The target is Small protein A (TmRNA-binding).

Target sequence: MRYLFMIVVMLFITGCSSMTKENYDKLHVGMTYTEVRDIFGKANHCDSFIGMRDCMWGDETQYIKIKFVDDKVMLTSSKGLK

Starting antibody Fv, numbered sequentially along each chain: VH: QVQLVQSGAEVKKPGSSVKVSCKASGGIIIDLALSWVRQAPGQGLEWMGWILPEYSVTNYAQKFQGRVIITADESSNTAYMELNSLKSEDTAVYYCAKFFRDDDYSGDNYSDNAFDIWGQGTMVTVSS VL: DIVLTQTPLSLPVSLGDQASISCRSSQSLVDEDFYSGVHWYLQKPGQSPKLLIYKNSKRFSGVPDRFSGSGSGTDFTLKISRVEAEDLGVYFCSQTDDSTRVTFGAGTKLELK

Co-folded model of the target and the binder:
């Protein structure tokens, strides 16, 4: 009597983090929020004031921060990207 | 606290231009976001445009595009609204107003864009 | 541009009455990424407008608690629980579409019967 053991490999769909140095290096002055969203997805948080947005992706340990003026990237900064 | 003081009343002929001033005190104009809003006699409020002086960025209501010029002068701490090719229907009180920034809302994605400080208004009468 | 429709255009009251003013936007002020709200102003005769309520329901500093705002999406309301003589004037709602373009409602005149 022989027992056949089937190894069930559970494939987890892992999302690749979009918060990489390679993707951050795609940012440039003049990009719109929509163009940035195409790279990083929806911002976790934005403070909006007329004609301005200060948006953040990630958290206090790993983030991308972007200031938009007139819907154009003006300033970017990052922390903890690979 | 910021205060906005506007220039005096003006009487203009059709086809001419008017330039209304809005002097800030208790704050520096480069740090403000300012708008011009008008009100014809007995009527409601009509937004004309805003300026972000720090970035020299303006946005004008479609109705006034091509006729309105909004500027700010840091050295005099004064904003200006110029309306060209005046018509009788431009007879109105013209207000400058400051956008309010409420820093209490973090992470909710709401815009801060209410007007907290208004100038006293400037009557512009356009008649032949 | 977003159109704001205020109703009623004229609201006759007695002092001490409750009052309710409606503001309806032509499209939702909430989208996938960003939210905007309705702001409420009072203009008393011969005066500049004054901010009462911002972001739908937040009372501006110094505004009495008899003023309250509510609503979301397309329907917004300003309520006055007990009208006083100093509350008489024209009430305007406003919004800023996507932090770019400002529109106002036509106004509601709160006046004595």
């Amino acid at each position: 009597m022989r027992y056949l053991f089937m190894i069930v490999v559970m494939l987890f769909i892992t999302g690749c983090s979009s918060m990489t140095k390679e993707n951050y290096d795609k940012l440039h002055v003049g990009m719109t929020y929509t163009e940035v969203r195409d790279i990083f997805g929806k911002a976790n948080h934005c403070d909006s004031f007329i004609g301005m947005r200060d948006c953040m992706w990630g958290d206090e340990t790993q983030y991308i921060k972007i200031k938009f003026v007139d819907d154009k990237v003006m300033l970017t900064s990052s922390k903890g990207l690979k | 606290q910021v205060q906005l003081v506007q220039s005096g009343a003006e009487v203009k002929k059709p086809g001419s231009s008017v330039k209304v001033s809005c002097k800030a005190s208790g704050g520096i104009i480069i740090d403000l976001a300012l708008s011009w809003v008008r009100q014809a006699p007995g009527q409601g409020l009509e937004w004309m445009g805003w300026i972000l002086p720090e970035y020299s960025v303006t946005n004008y209501a479609q109705k006034f595009q091509g006729r309105v010029i909004i500027t700010a002068d840091e050295s005099s701490n004064t904003a200006y609204m110029e309306l060209n090719s005046l018509k009788s229907e431009d007879t109105a009180v013209y207000y400058c107003a400051k956008f309010f920034r409420d820093d209490d809302y973090s992470g909710d994605n709401y815009s801060d864009n209410a007007f907290d400080i208004w100038g006293q208004g400037t009557m512009v009468t356009v008649s032949s | 541009d977003i159109v704001l429709t205020q109703t009623p255009l004229s609201l006759p009251v007695s002092l001490g009455d409750q009052a309710s003013i409606s503001c309806r936007s032509s499209q939702s002020l909430v989208d996938e990424d960003f939210y905007s709200g309705v702001h409420w102003y009072l203009q008393k005769p011969g005066q500049s407008p004054k901010l009462l309520i911002y972001k739908n329901s937040k009372r501006f500093s110094g505004v009495p608690d008899r003023f309250s705002g509510s609503g979301s999406g397309t329907d917004f309301t300003l309520k006055i629980s007990r009208v006083e003589a100093e509350d008489l004037g024209v009430y305007f709602c406003s919004q800023t579409d996507d932090s770019t373009r400002v529109t106002f409602g036509a106004g509601t005149k709160l006046e004595l019967k």

Every structure and binding effect described here is predicted by computation rather than measured.

## Trial 1: Two CDR3 loops and CDR-L1

Problem: With H: and L: marking the antibody's heavy and light chains, and target residues left unprefixed, what does H:Phe99His/L:Glu32Asp/L:Thr100Asp do to the starting design?

Solution: It is predicted to improve binding and becomes the running best. L:Thr100 only grazes Ile50, whereas L:Asp100 packs against Ile50 and Gly51 and hydrogen-bonds to the Gly51 backbone. H:His99 preserves the packing on Phe49 and Ile50, while L:Asp32 loses a backbone hydrogen bond to Lys42. Elsewhere, H:Arg101 gains a salt bridge with Asp47, and H:Asn113 meets Ile50. L:Asp100 plausibly helps, though its effect is not isolated.

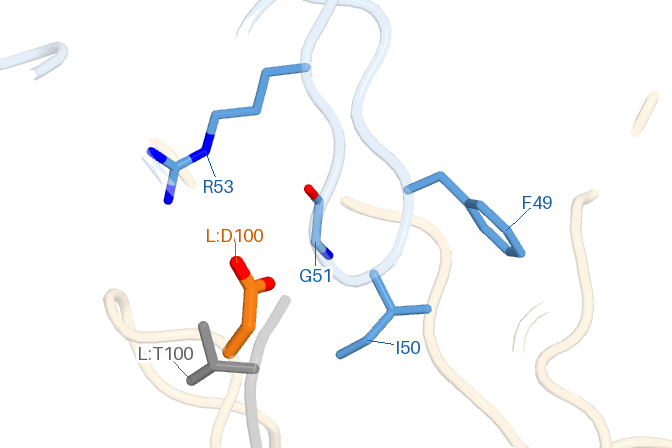
L:Thr100Asp beside Ile50, Gly51 and Arg53, with the old side chain gray, the new one orange and target residues blue. Throughout, dashed lines are the polar contacts of just the one model drawn; a bond that most other predictions lack is treated as absent in the text.

## Trial 2: A histidine and two tyrosines

Problem: How does H:Asp112His/L:Phe34Tyr/L:Asp100Tyr compare with the running best?

Solution: It is a much poorer predicted binder and is dropped. H:His112 loses the aspartate's backbone-to-backbone hydrogen bonds with Ser48 and Ile50. L:Tyr34, just a hydroxyl larger than phenylalanine, gives up the packing against Tyr33, Cys46 and Arg53. L:Tyr100 reaches Asp70 but no longer hydrogen-bonds to Gly51.

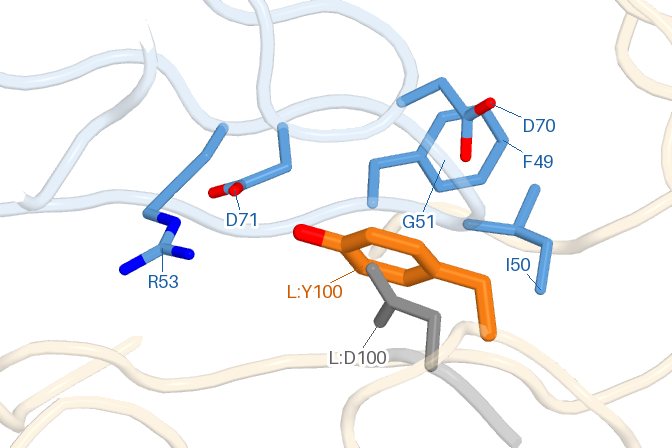
L:Asp100Tyr with target Ile50, Gly51, Arg53 and Asp70.

## Trial 3: Smaller side chains

Problem: What follows from H:Asn59Gly/H:Asp108Ser/L:Phe34Gly?

Solution: Computed binding goes down, so the running best stands. The two heavy-chain positions have little contact to lose, but removing the L:Phe34 ring ends its packing on Tyr33, Cys46 and Arg53, a likely cost. The H:Arg101 salt bridge and the H:Asp112 bond to Ser48 also disappear.

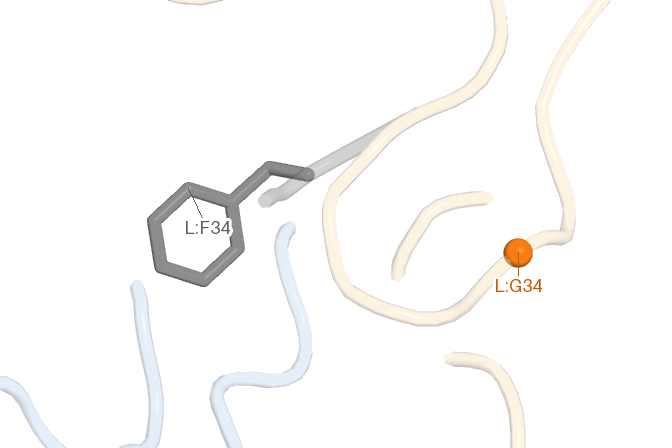
L:Phe34Gly, with the old binder overlaid on the new pose and no target residue near enough to draw.

## Trial 4: A leucine and two aspartates

Problem: How does the complex respond to H:Leu52Ala/H:Asp112Tyr/L:Asp100Asn?

Solution: These mutations are predicted to destabilize it greatly and are discarded. In the running best, H:Leu52 lies against Gly51 and Met52, while the two aspartate residues hydrogen-bond to the backbone at Ser48, Ile50 and Gly51. All three thus hold one stretch of the target. The mutant cannot be placed reliably, so its contacts are unknown.

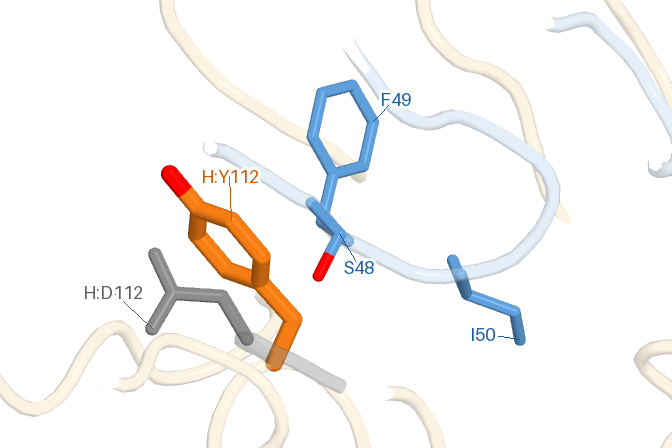
H:Asp112Tyr with target Ser48, Phe49 and Ile50.

## Trial 5: Long, flexible side chains

Problem: Does H:Val57Lys/H:Phe100Met/L:Asp100Met help or hinder?

Solution: It is expected to reduce affinity sharply and is not kept. Beforehand, H:Val57 rests on Asp70, H:Phe100 only brushes Phe49, and L:Asp100 bonds to Gly51. Methionine lacks the carboxylate for that bond, but with no dependable model of the new complex, this explanation is tentative.

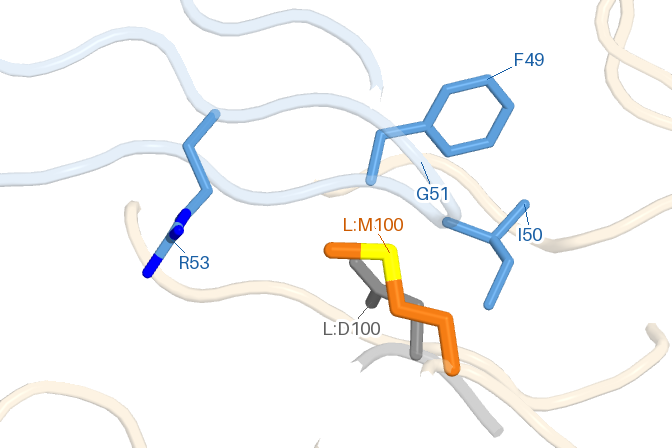
L:Asp100Met with target Phe49, Ile50, Gly51 and Arg53.

## Trial 6: A serine and two aspartates

Problem: What is the effect of H:Ser111Ile/L:Asp97Ser/L:Asp98Tyr?

Solution: Computed binding goes up, giving a new running best. H:Ser111 packs only on Ser48, while the larger, nonpolar isoleucine also reaches Phe49 and Arg53, which may account for the gain. L:Tyr98 retains the hydrogen bond from its backbone to Arg53, and L:97 has no lasting target contact in either form. H:Val57 also gains packing on Val69, as does L:Asp33 on Arg37.

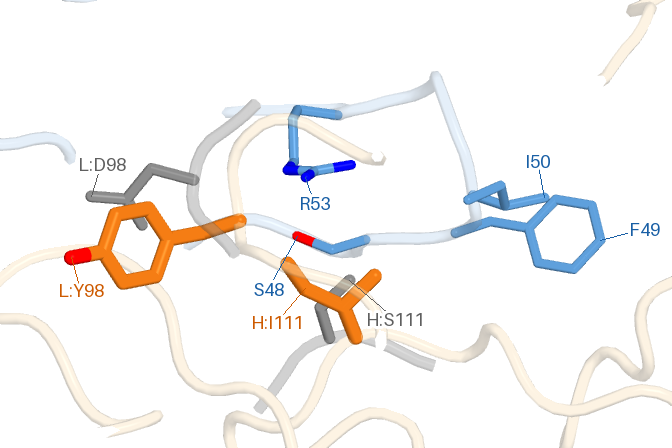
H:Ser111Ile and L:Asp98Tyr with target Ser48, Phe49, Ile50 and Arg53.

## Trial 7: Three aromatic positions

Problem: What happens when H:Tyr55Val/L:Phe34Val/L:Tyr98Asn replaces three rings?

Solution: The result is a far poorer predicted binder and is set aside. H:Tyr55 spans Met52, Val69 and Met74, whereas valine merely skims Val69. L:Val34 keeps Arg53 but loses Tyr33 and Cys46, and L:Asn98 loses the backbone bond to Arg53. The valines seem too small to cover these largely nonpolar surfaces.

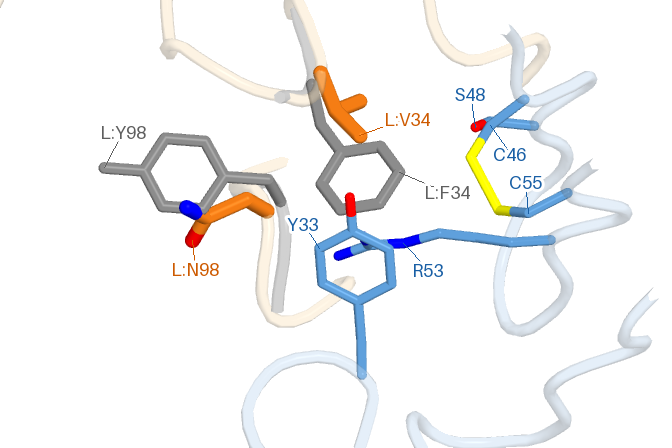
L:Phe34Val and L:Tyr98Asn with target Tyr33, Cys46 and Arg53.

## Trial 8: Within CDR-H2

Problem: How does H:Leu52Val/H:Val57Met/H:Asn59Met fare?

Solution: It is predicted to impair binding severely, leaving the running best unchanged. The shorter H:Val52 loses leucine's packing on Gly51 and Met52. H:Met57 adds Gly51 to its contacts with Val69 and Asp70, and H:59 stays marginal. In CDR-H3, H:Ile111 leaves Arg53 and H:Asp112 loses its bond to Ser48, suggesting that the disturbance spreads between loops.

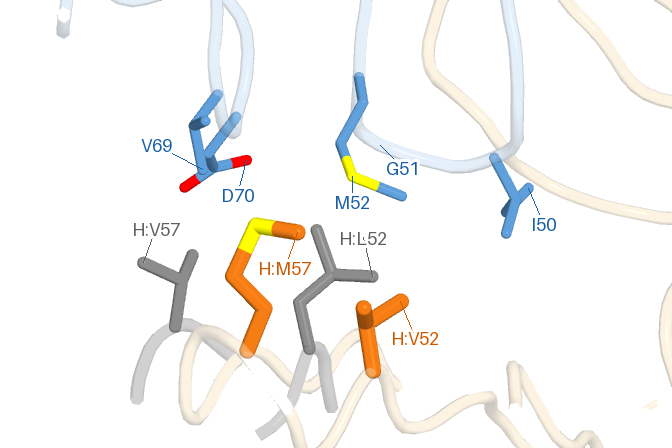
H:Val57Met and H:Leu52Val with target Gly51, Met52, Val69 and Asp70.

## Trial 9: Neighbours in CDR-L1, plus H:110

Problem: Which way does H:Tyr110Phe/L:Asp33Gly/L:Phe34Ile move the prediction?

Solution: Computed binding goes down, and the mutations are dropped. L:Asp33 hydrogen-bonds to Tyr33, forms a salt bridge with Arg37 and packs against Lys42, and glycine does none of this. L:Ile34 trades the ring's packing for a faint contact with Ser48. H:110 only grazes Ser48 either way, so the light-chain losses are the likelier cause.

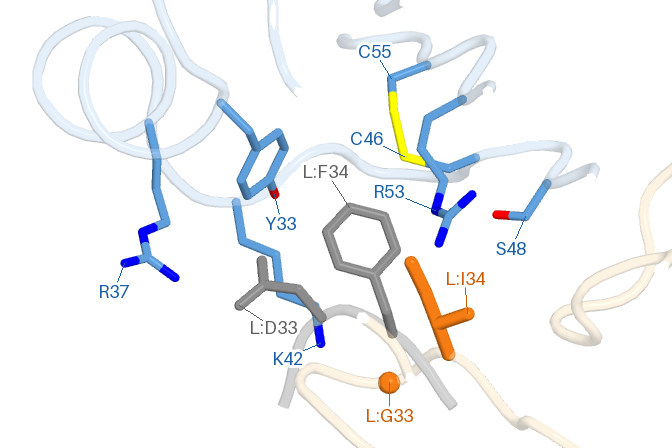
L:Phe34Ile and L:Asp33Gly with target Tyr33, Arg37, Lys42 and Cys46.

## Trial 10: Three aliphatic replacements

Problem: What comes of H:Phe115Leu/L:Lys58Ile/L:Thr96Ala?

Solution: The set is predicted to stabilize the complex and is carried forward as the running best. Neither H:115 nor L:58 steadily contacts the target before or after, and L:96 remains at the fringe of Ile50. The contacts do not explain this gain.

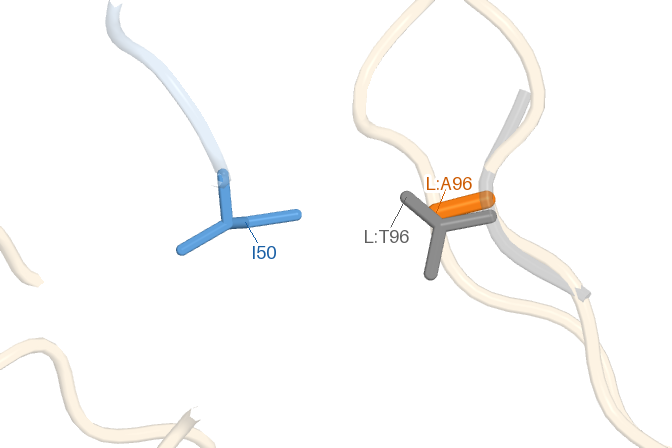
L:Thr96Ala with target Ile50.

## Trial 11: Beta-branched side chains

Problem: How does H:Leu52Ile/H:Asn109Thr/H:Asp112Thr affect the design?

Solution: Computed binding falls steeply, so the running best stays. H:Ile52 still packs on Gly51 and Met52, and H:109 remains peripheral. H:Thr112, however, loses the backbone bonds to Ser48 and Ile50, and neighbouring H:Ile111 comes off Phe49 and Arg53. Side chains influence backbone shape, so aspartate may support a loop conformation that its replacements do not.

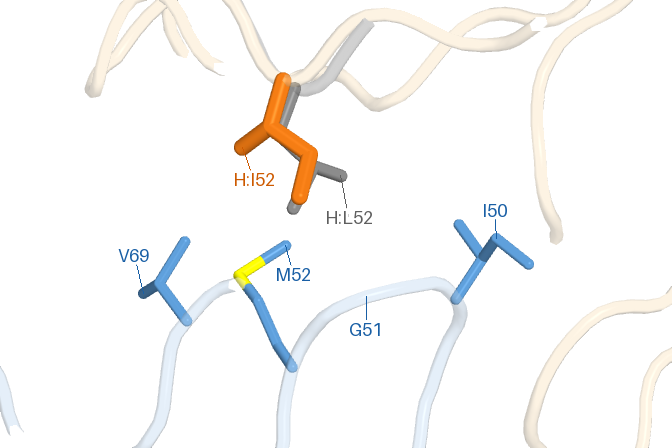
H:Leu52Ile with target Ile50, Gly51, Met52 and Val69.

## Trial 12: Larger side chains

Problem: What does the added bulk of H:Ala33Ile/L:Asp33His/L:Asp100Tyr do?

Solution: The mutations are expected to reduce affinity greatly and are discarded. H:Ile33 adds Ile50 to its packing on Phe49, but L:His33 makes a hydrogen bond to Arg37 in place of a salt bridge. L:Tyr100 keeps its packing while losing both the Gly51 hydrogen bond and the Arg53 salt bridge that L:Asp100 makes in the running best. Extra packing apparently cannot repay the lost charge pairs.

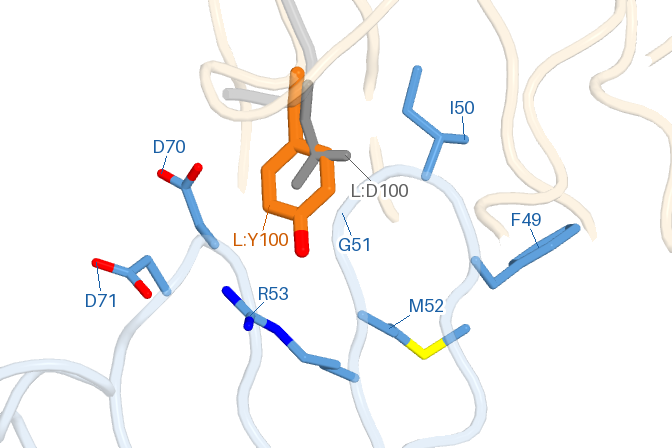
L:Asp100Tyr with target Ile50, Gly51, Met52 and Arg53.

## Trial 13: Alanine, leucine and isoleucine

Problem: Where does H:Gly107Ala/H:Ile111Leu/L:Phe34Ile stand against the running best?

Solution: It is a much poorer predicted binder and is not retained. H:Leu111 meets the same three residues as isoleucine, and H:Ala107 loses only a light touch on His45, to which H:Asp108 now hydrogen-bonds. The probable cost lies in the light chain, where L:Ile34 again fails to reproduce the ring's packing and L:Tyr98 loses its bond to Arg53.

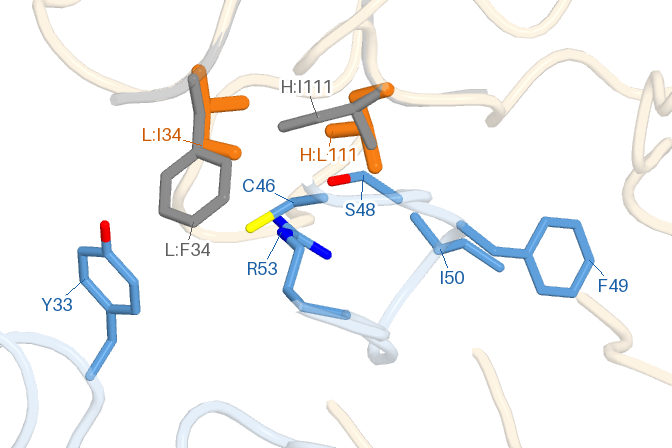
H:Ile111Leu and L:Phe34Ile with target Tyr33, Cys46, Ser48, Phe49 and Arg53.

## Trial 14: CDR-H2, CDR-H3 and CDR-L3

Problem: What is predicted for H:Leu52Met/H:Arg101Thr/L:Ala96Ile?

Solution: It is predicted to destabilize the complex strongly, and the running best holds. The mutated residues' own contacts do not show why: H:Met52 and H:Thr101 keep their packing partners, and L:Ile96 now presses on Ile50. Yet H:Trp50 leaves Asp70, H:Ile111 leaves Phe49 and H:Asp112 loses its Ser48 bond, which suggests a shifted fit.

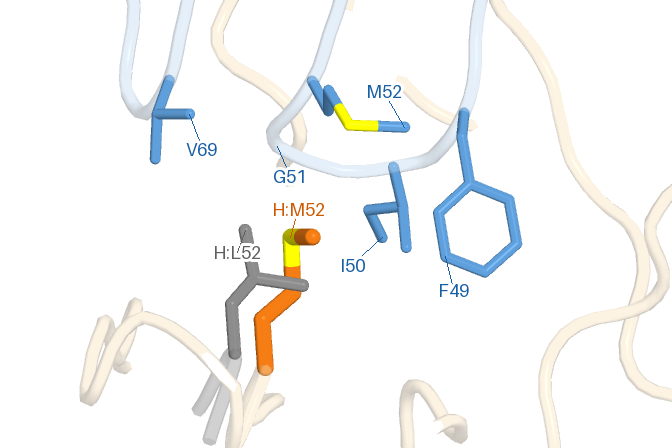
H:Leu52Met with target Ile50, Gly51, Met52 and Val69.

## Trial 15: A tryptophan and two leucines

Problem: How does the design fare with H:Asn59Trp/H:Gly107Leu/L:Tyr98Leu?

Solution: Computed binding drops markedly, and the set is left behind. H:Asn59 hydrogen-bonds to Asp70 in the running best, whereas tryptophan only packs there, perhaps crowding out H:Trp50 and H:Val57, which lose Asp70 and Val69 respectively. H:Leu107 hardly meets the target, and L:Leu98 keeps the backbone bond to Arg53. CDR-H3 gains hydrogen bonds to His45 and Cys46, but H:Ile111 loses Phe49.

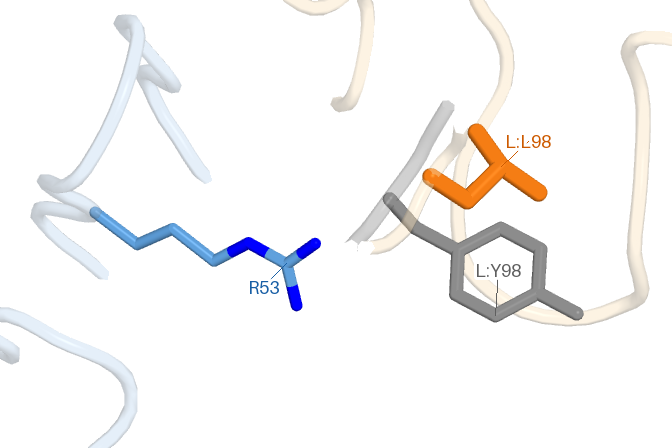
L:Tyr98Leu with target Arg53.

## Trial 16: Two ring swaps and a threonine

Problem: What does H:Trp50Phe/L:Asp33Thr/L:Phe34Tyr change?

Solution: It is predicted to impair binding greatly and is dropped. H:Phe50 keeps Ile50 and Gly51 but no longer reaches Asp70. L:Thr33 still packs on Tyr33, without the hydrogen bond or the Arg37 salt bridge. L:Tyr34 again loses phenylalanine's packing, suggesting that this site accommodates a hydroxyl poorly.

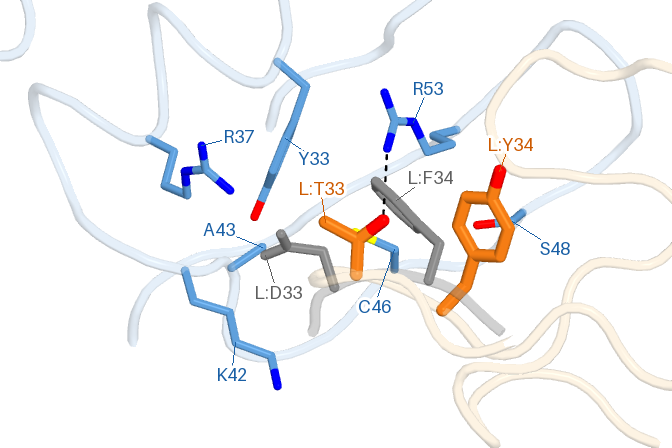
L:Asp33Thr and L:Phe34Tyr with target Tyr33, Arg37, Cys46 and Arg53.

## The resulting design

The overall best comes from trial 10 and combines the mutations of trials 1, 6 and 10. It is a far better predicted binder than the start, with a confidently modelled interface.

Final sequence: VH: QVQLVQSGAEVKKPGSSVKVSCKASGGIIIDLALSWVRQAPGQGLEWMGWILPEYSVTNYAQKFQGRVIITADESSNTAYMELNSLKSEDTAVYYCAKHFRDDDYSGDNYIDNALDIWGQGTMVTVSS VL: DIVLTQTPLSLPVSLGDQASISCRSSQSLVDDDFYSGVHWYLQKPGQSPKLLIYKNSIRFSGVPDRFSGSGSGTDFTLKISRVEAEDLGVYFCSQASYSDRVTFGAGTKLELK

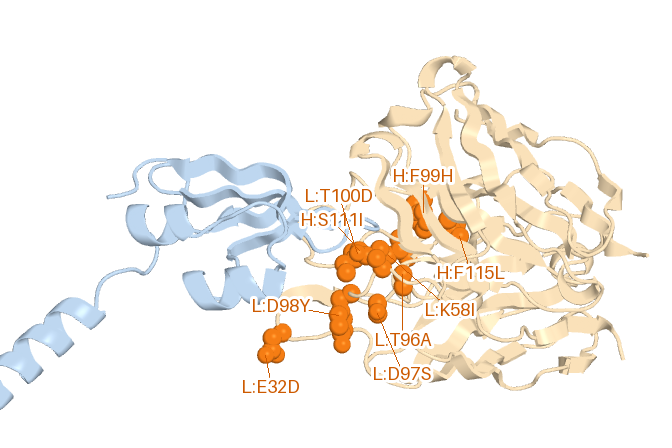
The whole final complex, with the target pale blue, the binder pale orange and side chains that differ from the start as orange spheres.

## What this target wants

The predictions favor a binder that surrounds the target stretch from Ser48 to Arg53. H:Ala33, H:His99, H:Arg101 and a nonpolar H:Ile111 cover Phe49, while H:Asp112 pairs backbone to backbone with Ser48 and Ile50. In CDR-H2, the aromatic H:Trp50 and H:Tyr55 and the aliphatic H:Leu52 and H:Val57 cover Ile50 to Met52, Val69 and Met74, and a small polar H:Asn59 bonds to Asp70.

On the light chain, they favor carboxylates facing the target's arginines: L:Asp33 with Arg37, and L:Asp100 with Arg53 and the Gly51 backbone. L:34 does best as phenylalanine, since tyrosine, isoleucine, valine and glycine all lose the packing on Tyr33 and Cys46.

The predictions argue against removing those charges, shrinking the contacting rings, or replacing H:Leu52 or H:Asp112, even with residues of similar size. Every trial changes three residues together, so each single-position preference remains an inference.